# Editing a nanobody against a lipocalin-like domain

The target is a lipocalin/cytosolic fatty-acid binding domain-containing protein from Arcobacteraceae.

Target sequence: MVITQTPYVLAKAPAPVNYLNAKQFSGLWYEIARTYNDFEKDCVGSTVEYKHVEPLKYEIINKCFKNTFDGKIIEYNGTAKPSNGKDMSEIDMTYFWVFTKEYRIINLDENYEWAVVSDIDMKTLWIINRKPFMKKEKLDNIVASLDKHMDTSKLIYTPHKKKED

Starting nanobody: QVQLVESGGGSVQAGGSLRLSCAASGSDFDRIVMGWYRQAPGKQRELVAAIIFVDETKYADFVKGRFTISRDNAKNTVYLQMNSLKPEDTAVYYCKAHIEFIDDDTTGQDYWGQGTQVTVSS

In silico complex, binder last:
């Protein structure tokens, strides 16, 4: 009888999207929600930009404001290449020259207006959008689709500056 | 400016252990990536281990569980515990810091220590 620990069995991420157009996916995305991660522990207004620099490569720029929207800008740079050698639906993201993890685009709007990105174990996840705000109904539907894969109560909803107009 | 001070190098017999330390000073940055590299005579400098935050680590394949990188955030110091040392581990070991922080006056930069000699005799 083995009773010394209960291993946490993580749900595997859903399959990646069948197709991802690397050029249409490129550009600036606003983070709408995320799981906890040490990179963003004191971030507000987080964004990620995927610069399509080669057919099978992005340069990645992550930015946020430290603690408040008046805080210093924090920037982290990385690269992304296909894990499968073919397309960006599965990507190896490398930060800080040595830290590489595999991620998937597990859900993608047909018009490339929003996306869900996760690691293969669903330990880290982002909901991203072309605009800094997302209608509540749409966000709720995306979050509900994640309930069978993760504990969605752990999602952190990212603040963004309110639009004056 | 960041200054890196390595210590803990020296000579040891094969199978022995050494603990390297690297203290970072002169920096207000709380987002430092720290690592250890080594360079044997006639060889390229190569990664040994890196750590970000408290618990995210990366090891070169040749380490094979023999070395452990760790960080004491209160002292802003990174350690490399080297066990089961082999003669092929003989090299100068360099501490590296990378600071990823951008404001009007700052760009991401790499900082290197002066190196500490590790010699493993058979």
């Amino acid at each position: 009888m083995v009773i010394t620990q209960t291993p946490y069995v993580l749900a595997k991420a859903p399959a990646p999207v069948n197709y991802l157009n690397a050029k249409q996916f490129s550009g600036l995305w606003y983070e709408i929600a995320r799981t906890y991660n040490d990179f963003e522990k004191d971030c507000v207004g987080s964004t990620v930009e995927y610069k399509h620099v080669e057919p099978l490569k992005y340069e990645i720029i992550n930015k946020c404001f430290k603690n408040t929207f008046d805080g210093k800008i924090i920037e982290y740079n990385g690269t992304a290449k296909p894990s499968n050698g073919k397309d960006m639906s599965e990507i190896d993201m490398t930060y800080f020259w040595v830290f590489t993890k595999e991620y998937r685009i597990i859900n993608l709007d047909e018009n490339y207006e929003w996306a869900v990105v996760s690691d293969i174990d669903m330990k880290t996840l982002w909901i991203i959008n072309r605009k800094p705000f997302m209608k509540k109904e749409k966000l709720d539907n995306i979050v509900a689709s994640l309930d069978k894969h993760m504990d969605t109560s752990k999602l952190i909803y990212t603040p963004h500056k309110k639009k004056e107009d | 400016q960041v200054q890196l001070v390595e210590s803990g190098g020296g000579s040891v017999q094969a199978g022995g252990s050494l603990r390297l330390s690297c203290a970072a000073s002169g920096s207000d940055f709380d987002r430092i990536v720290m690592g250890w590299y080594r360079q044997a005579p006639g060889k390229q400098r190569e990664l040994v281990a890196a750590i970000i935050f408290v618990d995210e680590t990366k090891y070169a394949d040749f380490v094979k569980g023999r070395f452990t990188i760790s960080r004491d955030n209160a002292k802003n110091t990174v350690y490399l515990q080297m066990n089961s040392l082999k003669p092929e581990d003989t090299a100068v070991y360099y501490c590296k810091a990378h600071i990823e922080f951008i404001d009007d006056d700052t760009t991401g930069q790499d900082y290197w220590g002066q190196g500490t000699q590790v010699t493993v005799s058979s």

The target's site combines strand residues (Lys63, Ile73 to Asn77, Val98, Phe99) with loop residues (Asp38, Phe39, Lys41, Asp42, Lys66, Lys72, Phe96, Trp97). Numbering is sequential along each chain, not by an antibody scheme.

However plausible they seem, all structures and binding effects here are computed, not measured. Each candidate edits the best nanobody so far, called the reference, and is compared with it.

## 1. Positions 51, 100 and 102

Problem: Suppose p.Ile51Val/p.Glu100Phe/p.Ile102Val were present. Would the nanobody become a poorer binder?

Solution: No, it is predicted to be about as good as before. In CDR2, position 51 only grazes target Phe99 either way. In CDR3, Phe100 rests against target Tyr76 and Phe96, as glutamate did. Val102 keeps target Glu75 and adds packing and a backbone hydrogen bond with Ile73, without evident benefit. The starting design remains the reference.

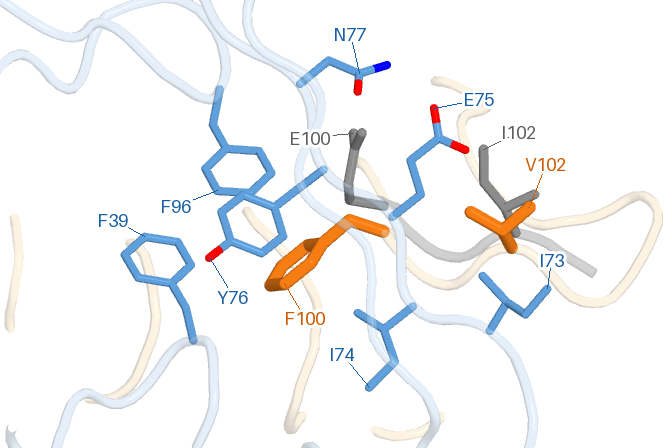
p.Glu100Phe/p.Ile102Val near target Ile73, Glu75, Tyr76 and Phe96, with old side chains gray, new ones orange and target residues blue. These views use one predicted model apiece and draw its polar contacts as dashes; the description keeps to bonds found in a majority of the models.

## 2. Position 101

Problem: What is p.Phe101Tyr likely to do to binding?

Solution: Likely nothing, by prediction. The CDR3 phenylalanine only brushes target Ile74. Tyrosine forms a backbone-to-backbone hydrogen bond with target Glu75, which makes no use of its added hydroxyl. The reference stays.

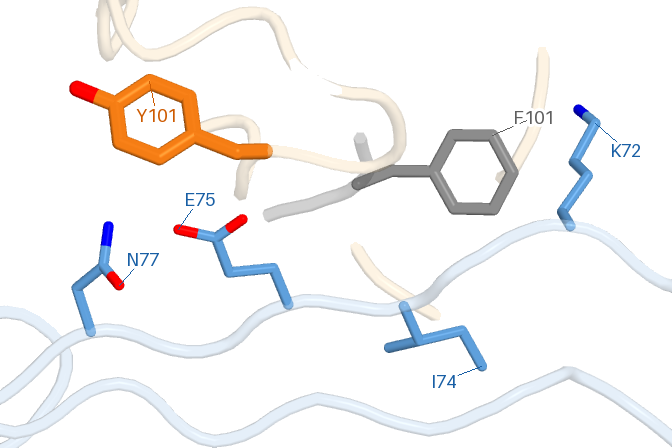
p.Phe101Tyr beside target Lys72, Ile74 and Glu75.

## 3. Position 54

Problem: Should p.Val54Lys be avoided?

Solution: Not necessarily; it is predicted to be neutral. Neither residue at this CDR2 position makes lasting contact with the target, so the new charge apparently has no partner in this pose. The edit is not kept.

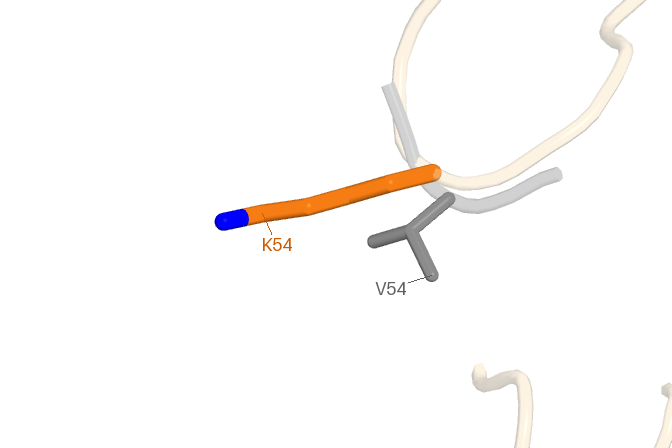
p.Val54Lys, with no target residue near enough to draw.

## 4. Position 50

Problem: Might you tell me whether p.Ala50Phe makes a weaker binder?

Solution: Yes, the prediction is a weaker one. The CDR2 alanine sits against target Phe99, and phenylalanine also reaches Val98. However, binder Val33 and Tyr37 lose their contacts with target Trp97, and binder Asp30 loses its salt bridge to Lys66. The ring may be too bulky to let its neighbours settle. The reference stays.

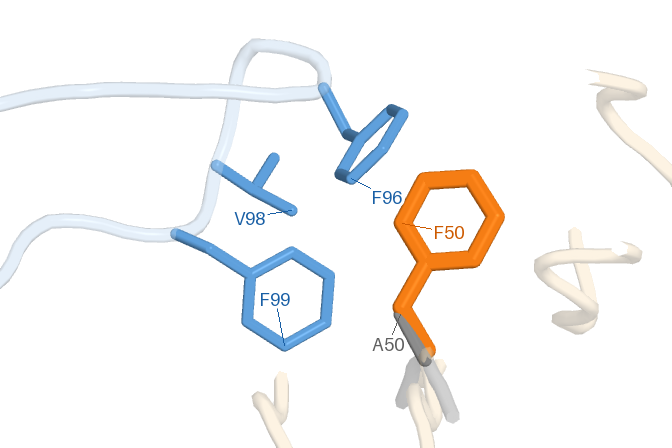
p.Ala50Phe among target Phe96, Val98 and Phe99.

## 5. Position 53

Problem: Suppose p.Phe53Pro were present. Would binding be poorer?

Solution: Yes, the model expects poorer binding. The CDR2 phenylalanine lies against target Asp38 and Phe39, whereas the proline candidate cannot be placed reliably. Proline removes an aromatic surface and restricts the backbone, and either could be responsible. The edit is dropped.

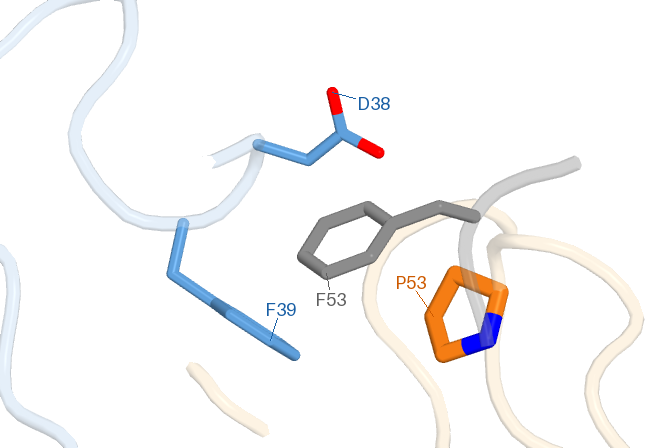
p.Phe53Pro with target Asp38 and Phe39.

## 6. Positions 52, 54, 101 and 107

Problem: What is p.Ile52Leu/p.Val54Lys/p.Phe101Tyr/p.Thr107Arg likely to do to binding?

Solution: Likely enhance it, according to the model. The nanobody shifts, and positions that lacked steady contacts now form salt bridges: Lys54 with target Asp38, and CDR3 Arg107 with target Glu75. Leu52 in CDR2 keeps target Phe96 and Phe99 but leaves Phe39, while Tyr101 makes a backbone hydrogen bond with target Lys72. Binder Arg31 loses its salt bridge to Asp42.

Charge pairing plausibly helps, but the edits at 54 and 101 were neutral alone, and no single edit can take the credit. All four enter the new reference.

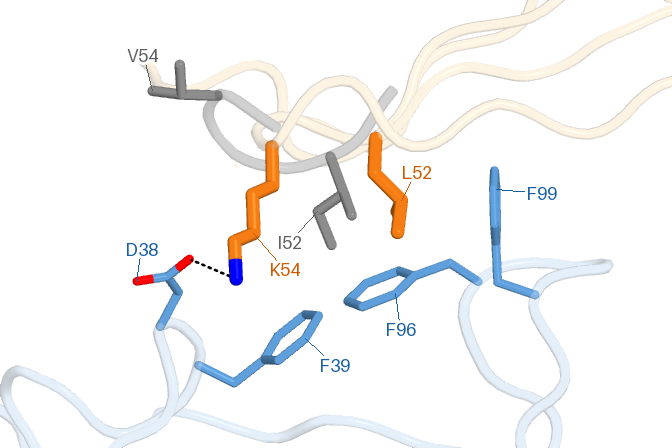
p.Ile52Leu/p.Val54Lys near target Asp38, Phe39, Phe96 and Phe99.

## 7. Positions 32, 33, 53 and 56

Problem: Should p.Ile32Val/p.Val33Phe/p.Phe53Tyr/p.Glu56Leu be avoided?

Solution: Yes, predicted binding drops. In CDR1, the shorter Val32 loses target Phe96, while Phe33 adds Phe99 to its contacts with Phe96 and Trp97. Tyr53 gains a hydrogen bond to target Tyr76, and Leu56 meets Phe99 as glutamate did. Binder Tyr37, Ala50 and Asp110 all lose target Trp97, which may outweigh the gains. The reference stays.

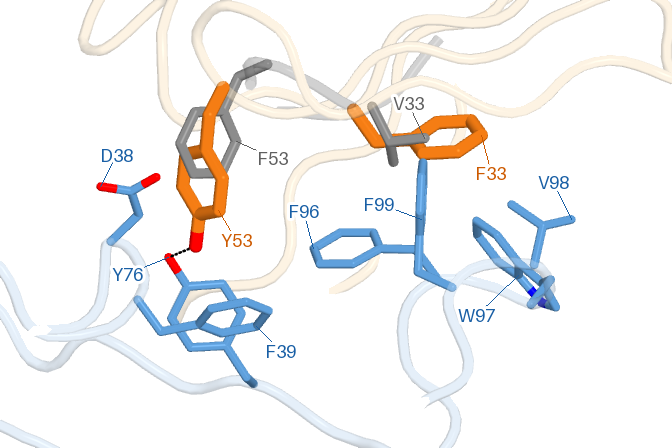
p.Val33Phe/p.Phe53Tyr near target Phe39, Tyr76, Phe96, Trp97 and Phe99.

## 8. Positions 104, 106 and 109

Problem: Could you tell me whether p.Asp104Ser/p.Thr106Ser/p.Gln109Tyr makes a weaker binder?

Solution: Yes, weaker in the model. These CDR3 positions are peripheral: 104 and 106 trade faint contact with target Lys72 for faint contact with Ile73 and Glu75, respectively, and 109 stays unengaged. That explains little, although packing against target Phe96 and Trp97 thins elsewhere. The edits are dropped.

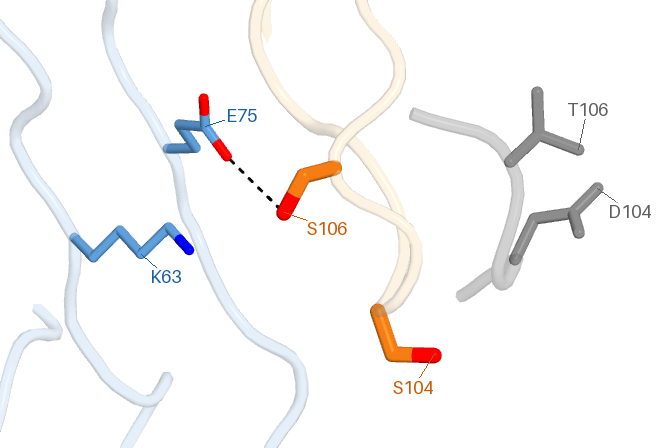
p.Asp104Ser/p.Thr106Ser near target Lys63 and Glu75, with the old binder laid onto the new pose.

## 9. Positions 54, 102 and 109

Problem: Suppose p.Lys54Val/p.Ile102Leu/p.Gln109Glu were present. Would the nanobody bind less well?

Solution: Yes, less well, as computed. Val54 touches target Asp38 and Phe39 but cannot form lysine's salt bridge. Leu102, like isoleucine, only skims the target, and position 109 still has no steady partner. The missing charge pair is a reasonable suspect, though binder Asp110 also loses its hydrogen bond to target Trp97. The reference stays.

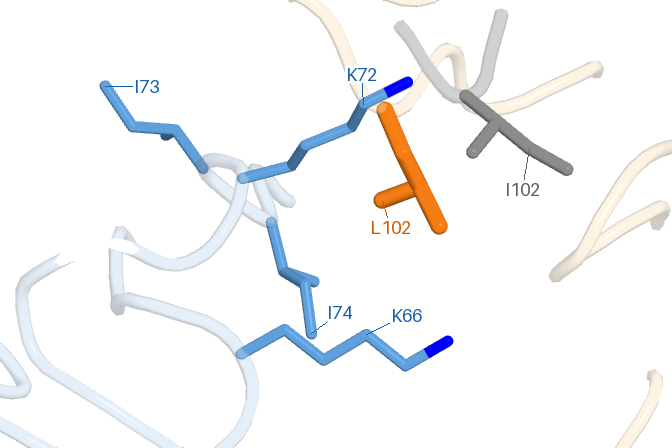
p.Ile102Leu near target Lys66, Lys72 and Ile73, with the old binder laid onto the new pose.

## 10. Positions 33, 52, 56 and 101

Problem: What is p.Val33Leu/p.Leu52Phe/p.Glu56Tyr/p.Tyr101Pro likely to do to binding?

Solution: Likely diminish it, the model says. The larger side chains reach further: Leu33 adds target Phe99, Phe52 adds Phe39 and Tyr76, and Tyr56 adds Phe39. Yet Pro101 loses the backbone hydrogen bond to target Lys72, the pose moves, and framework Tyr37 and Leu47 leave target Trp97 and Val98. Extra bulk may displace existing packing. Nothing is kept.

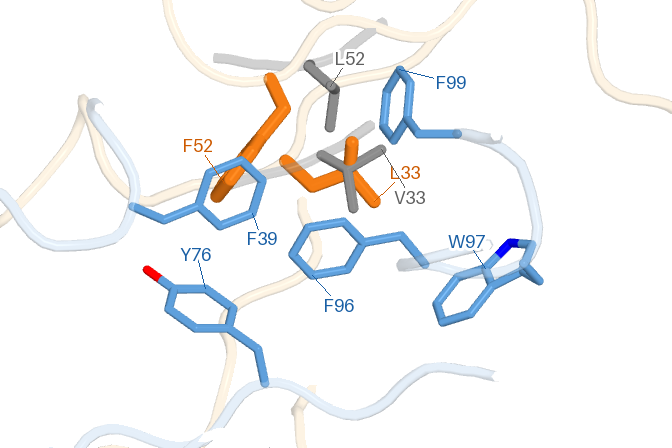
p.Val33Leu/p.Leu52Phe among target Phe39, Tyr76, Phe96, Trp97 and Phe99.

## 11. Positions 33, 52, 58 and 101

Problem: Should p.Val33Thr/p.Leu52Val/p.Lys58Arg/p.Tyr101Gln be avoided?

Solution: Yes, binding is expected to fall. The more polar Thr33 gives up target Phe96 and Trp97 for Phe99, and Gln101 loses the bond to target Lys72. Val52 and Arg58 keep their predecessors' partners. The pose shifts, and binder Arg107 loses its salt bridge to Glu75. Position 33 may need to stay nonpolar, but this candidate does not isolate it. The reference stays.

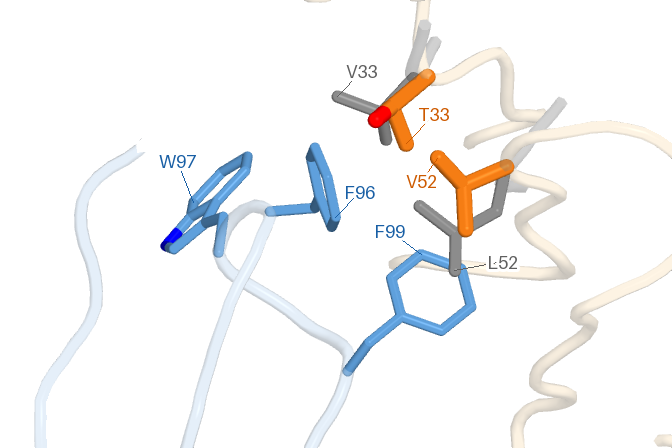
p.Val33Thr/p.Leu52Val beside target Phe96, Trp97 and Phe99.

## 12. Positions 35, 50, 101 and 106

Problem: I wonder, does p.Gly35Tyr/p.Ala50Ser/p.Tyr101Thr/p.Thr106Asn make a weaker binder?

Solution: Yes, a weaker one is predicted. In CDR1, Gly35 just touches target Trp97, while Tyr35 hydrogen-bonds to the Phe96 backbone. Ser50 loses target Trp97, Thr101 loses the Lys72 bond, and Asn106 has no steady contact. In the shifted pose CDR1 gains salt bridges, but binder Val33 and Tyr37 also leave Trp97. The new polar contacts seem not to repay the lost aromatic packing. The edits are dropped.

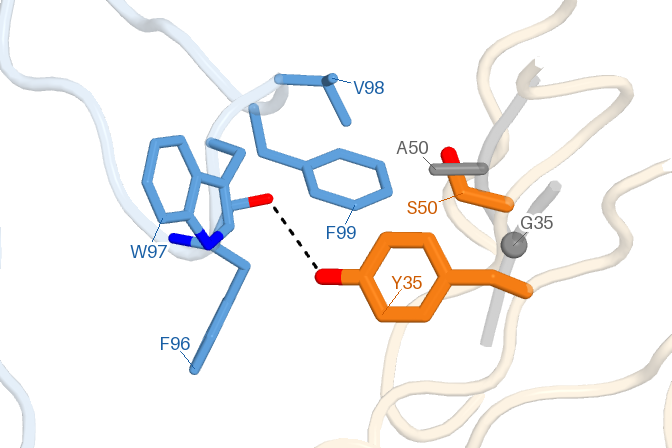
p.Gly35Tyr/p.Ala50Ser beside target Phe96, Trp97 and Phe99.

## 13. Position 100

Problem: Suppose p.Glu100Met were present. Would the nanobody become a poorer binder?

Solution: No, it is predicted to be a better one. The reference's glutamate forms a salt bridge with target Lys72. With methionine the pose shifts, the side chain nestles among target Phe39, Ile74, Tyr76 and Phe96, and its backbone hydrogen-bonds to that of Glu75.

Filling this hydrophobic patch seems worth more than the salt bridge. Phenylalanine brought no gain in candidate 1, so flexibility may matter, although the surrounding sequence differed there. Met100 joins the reference.

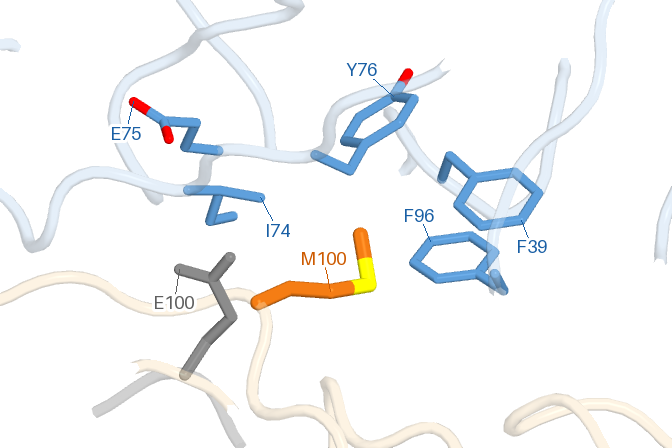
p.Glu100Met among target Phe39, Ile74, Tyr76 and Phe96, with the old binder laid onto the new pose.

## 14. Positions 58, 98 and 102

Problem: What is p.Lys58His/p.His98Tyr/p.Ile102Gly likely to do to binding?

Solution: Likely enhance it, by prediction. His58 in CDR2 keeps lysine's contacts with target Val98 and Phe99. Tyr98 in CDR3 retains target Phe96 and Trp97, adds Tyr76, and hydrogen-bonds to the backbone and side chain of Asn77. Gly102 sheds side-chain packing but keeps the backbone bond to target Ile73, while binder Asp103 gains a salt bridge with Lys72.

Tyrosine's ring and hydroxyl suit an aromatic patch with a polar edge, though its share of the gain is not isolated. All three edits are carried forward.

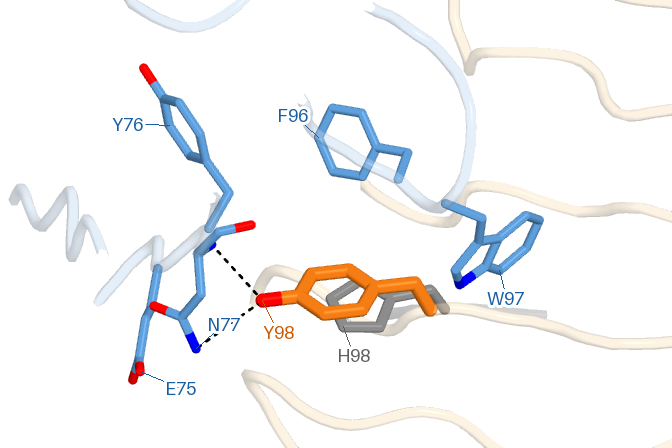
p.His98Tyr beside target Tyr76, Asn77, Phe96 and Trp97.

## 15. Positions 35, 102 and 103

Problem: Should p.Gly35Arg/p.Gly102Asp/p.Asp103Glu be avoided?

Solution: Yes, predicted binding drops sharply. In the reference, Gly35 lies by target Trp97, Gly102 bonds to the Ile73 backbone, and Asp103 pairs with Lys72. The candidate yields no trustworthy pose, so its contacts are unknown. Arginine may crowd Trp97, consistent with the setback involving Tyr35, but the other edits could contribute. The reference stays.

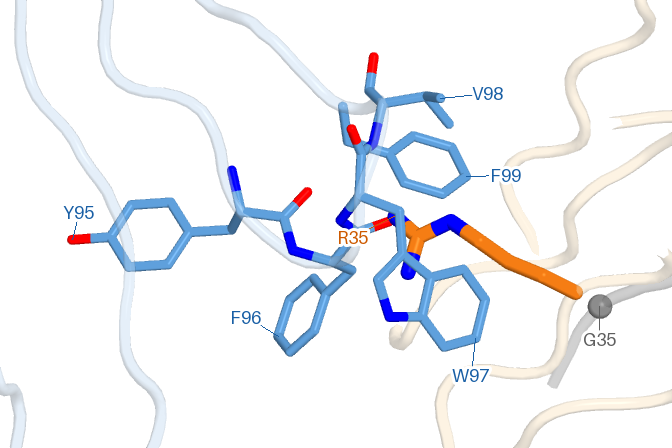
p.Gly35Arg near target Phe96, Trp97 and Val98, with the candidate laid onto the earlier design's pose.

## What this target wants

Candidate 14 is the best design overall, with a confidently modelled interface and predicted binding far better than the start's.

Final nanobody: QVQLVESGGGSVQAGGSLRLSCAASGSDFDRIVMGWYRQAPGKQRELVAAILFKDETHYADFVKGRFTISRDNAKNTVYLQMNSLKPEDTAVYYCKAYIMYGDDDTRGQDYWGQGTQVTVSS

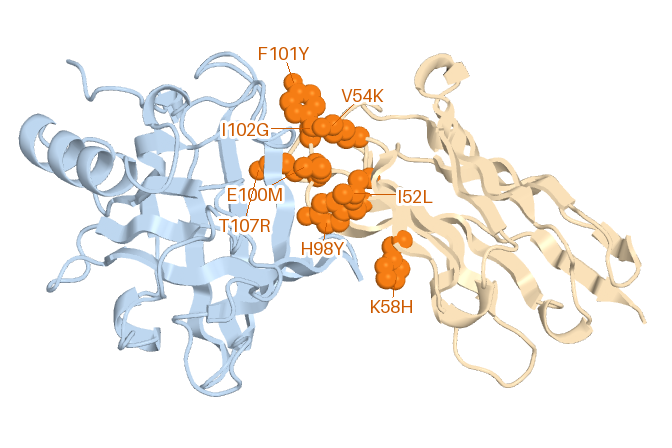
The final complex, with the target pale blue, the binder pale orange and side chains that differ from the start as orange spheres.

The predictions favor close packing around target Phe96, Trp97, Val98 and Phe99. The binder supplies this with modest nonpolar side chains at Val33, Leu47, Ala50 and Leu52, supported by His58, Lys96 and Asp110. They also favor flexible, hydrophobic Met100 in the patch around target Ile74 and Tyr76, the clearest single-edit gain. The best design adds Tyr98, which reaches target Asn77, and keeps aromatic Phe53 against target Phe39.

Around this core, the favored design bonds its CDR3 backbone to target Ile73 and Glu75 and pairs opposite charges. Binder Arg31, Lys54 and Arg107 meet target Asp42, Asp38 and Glu75, while binder Asp28 and Asp30 meet Lys66, and Asp103 meets Lys72.

The predictions disfavor a bulky ring at binder position 50 and proline at 53. Less certainly, since these edits came in groups, they argue against large residues at 35, replacing Val33 or Tyr101, and removing the charge at 54. Above all, they caution against new contacts gained at the expense of packing around target Trp97.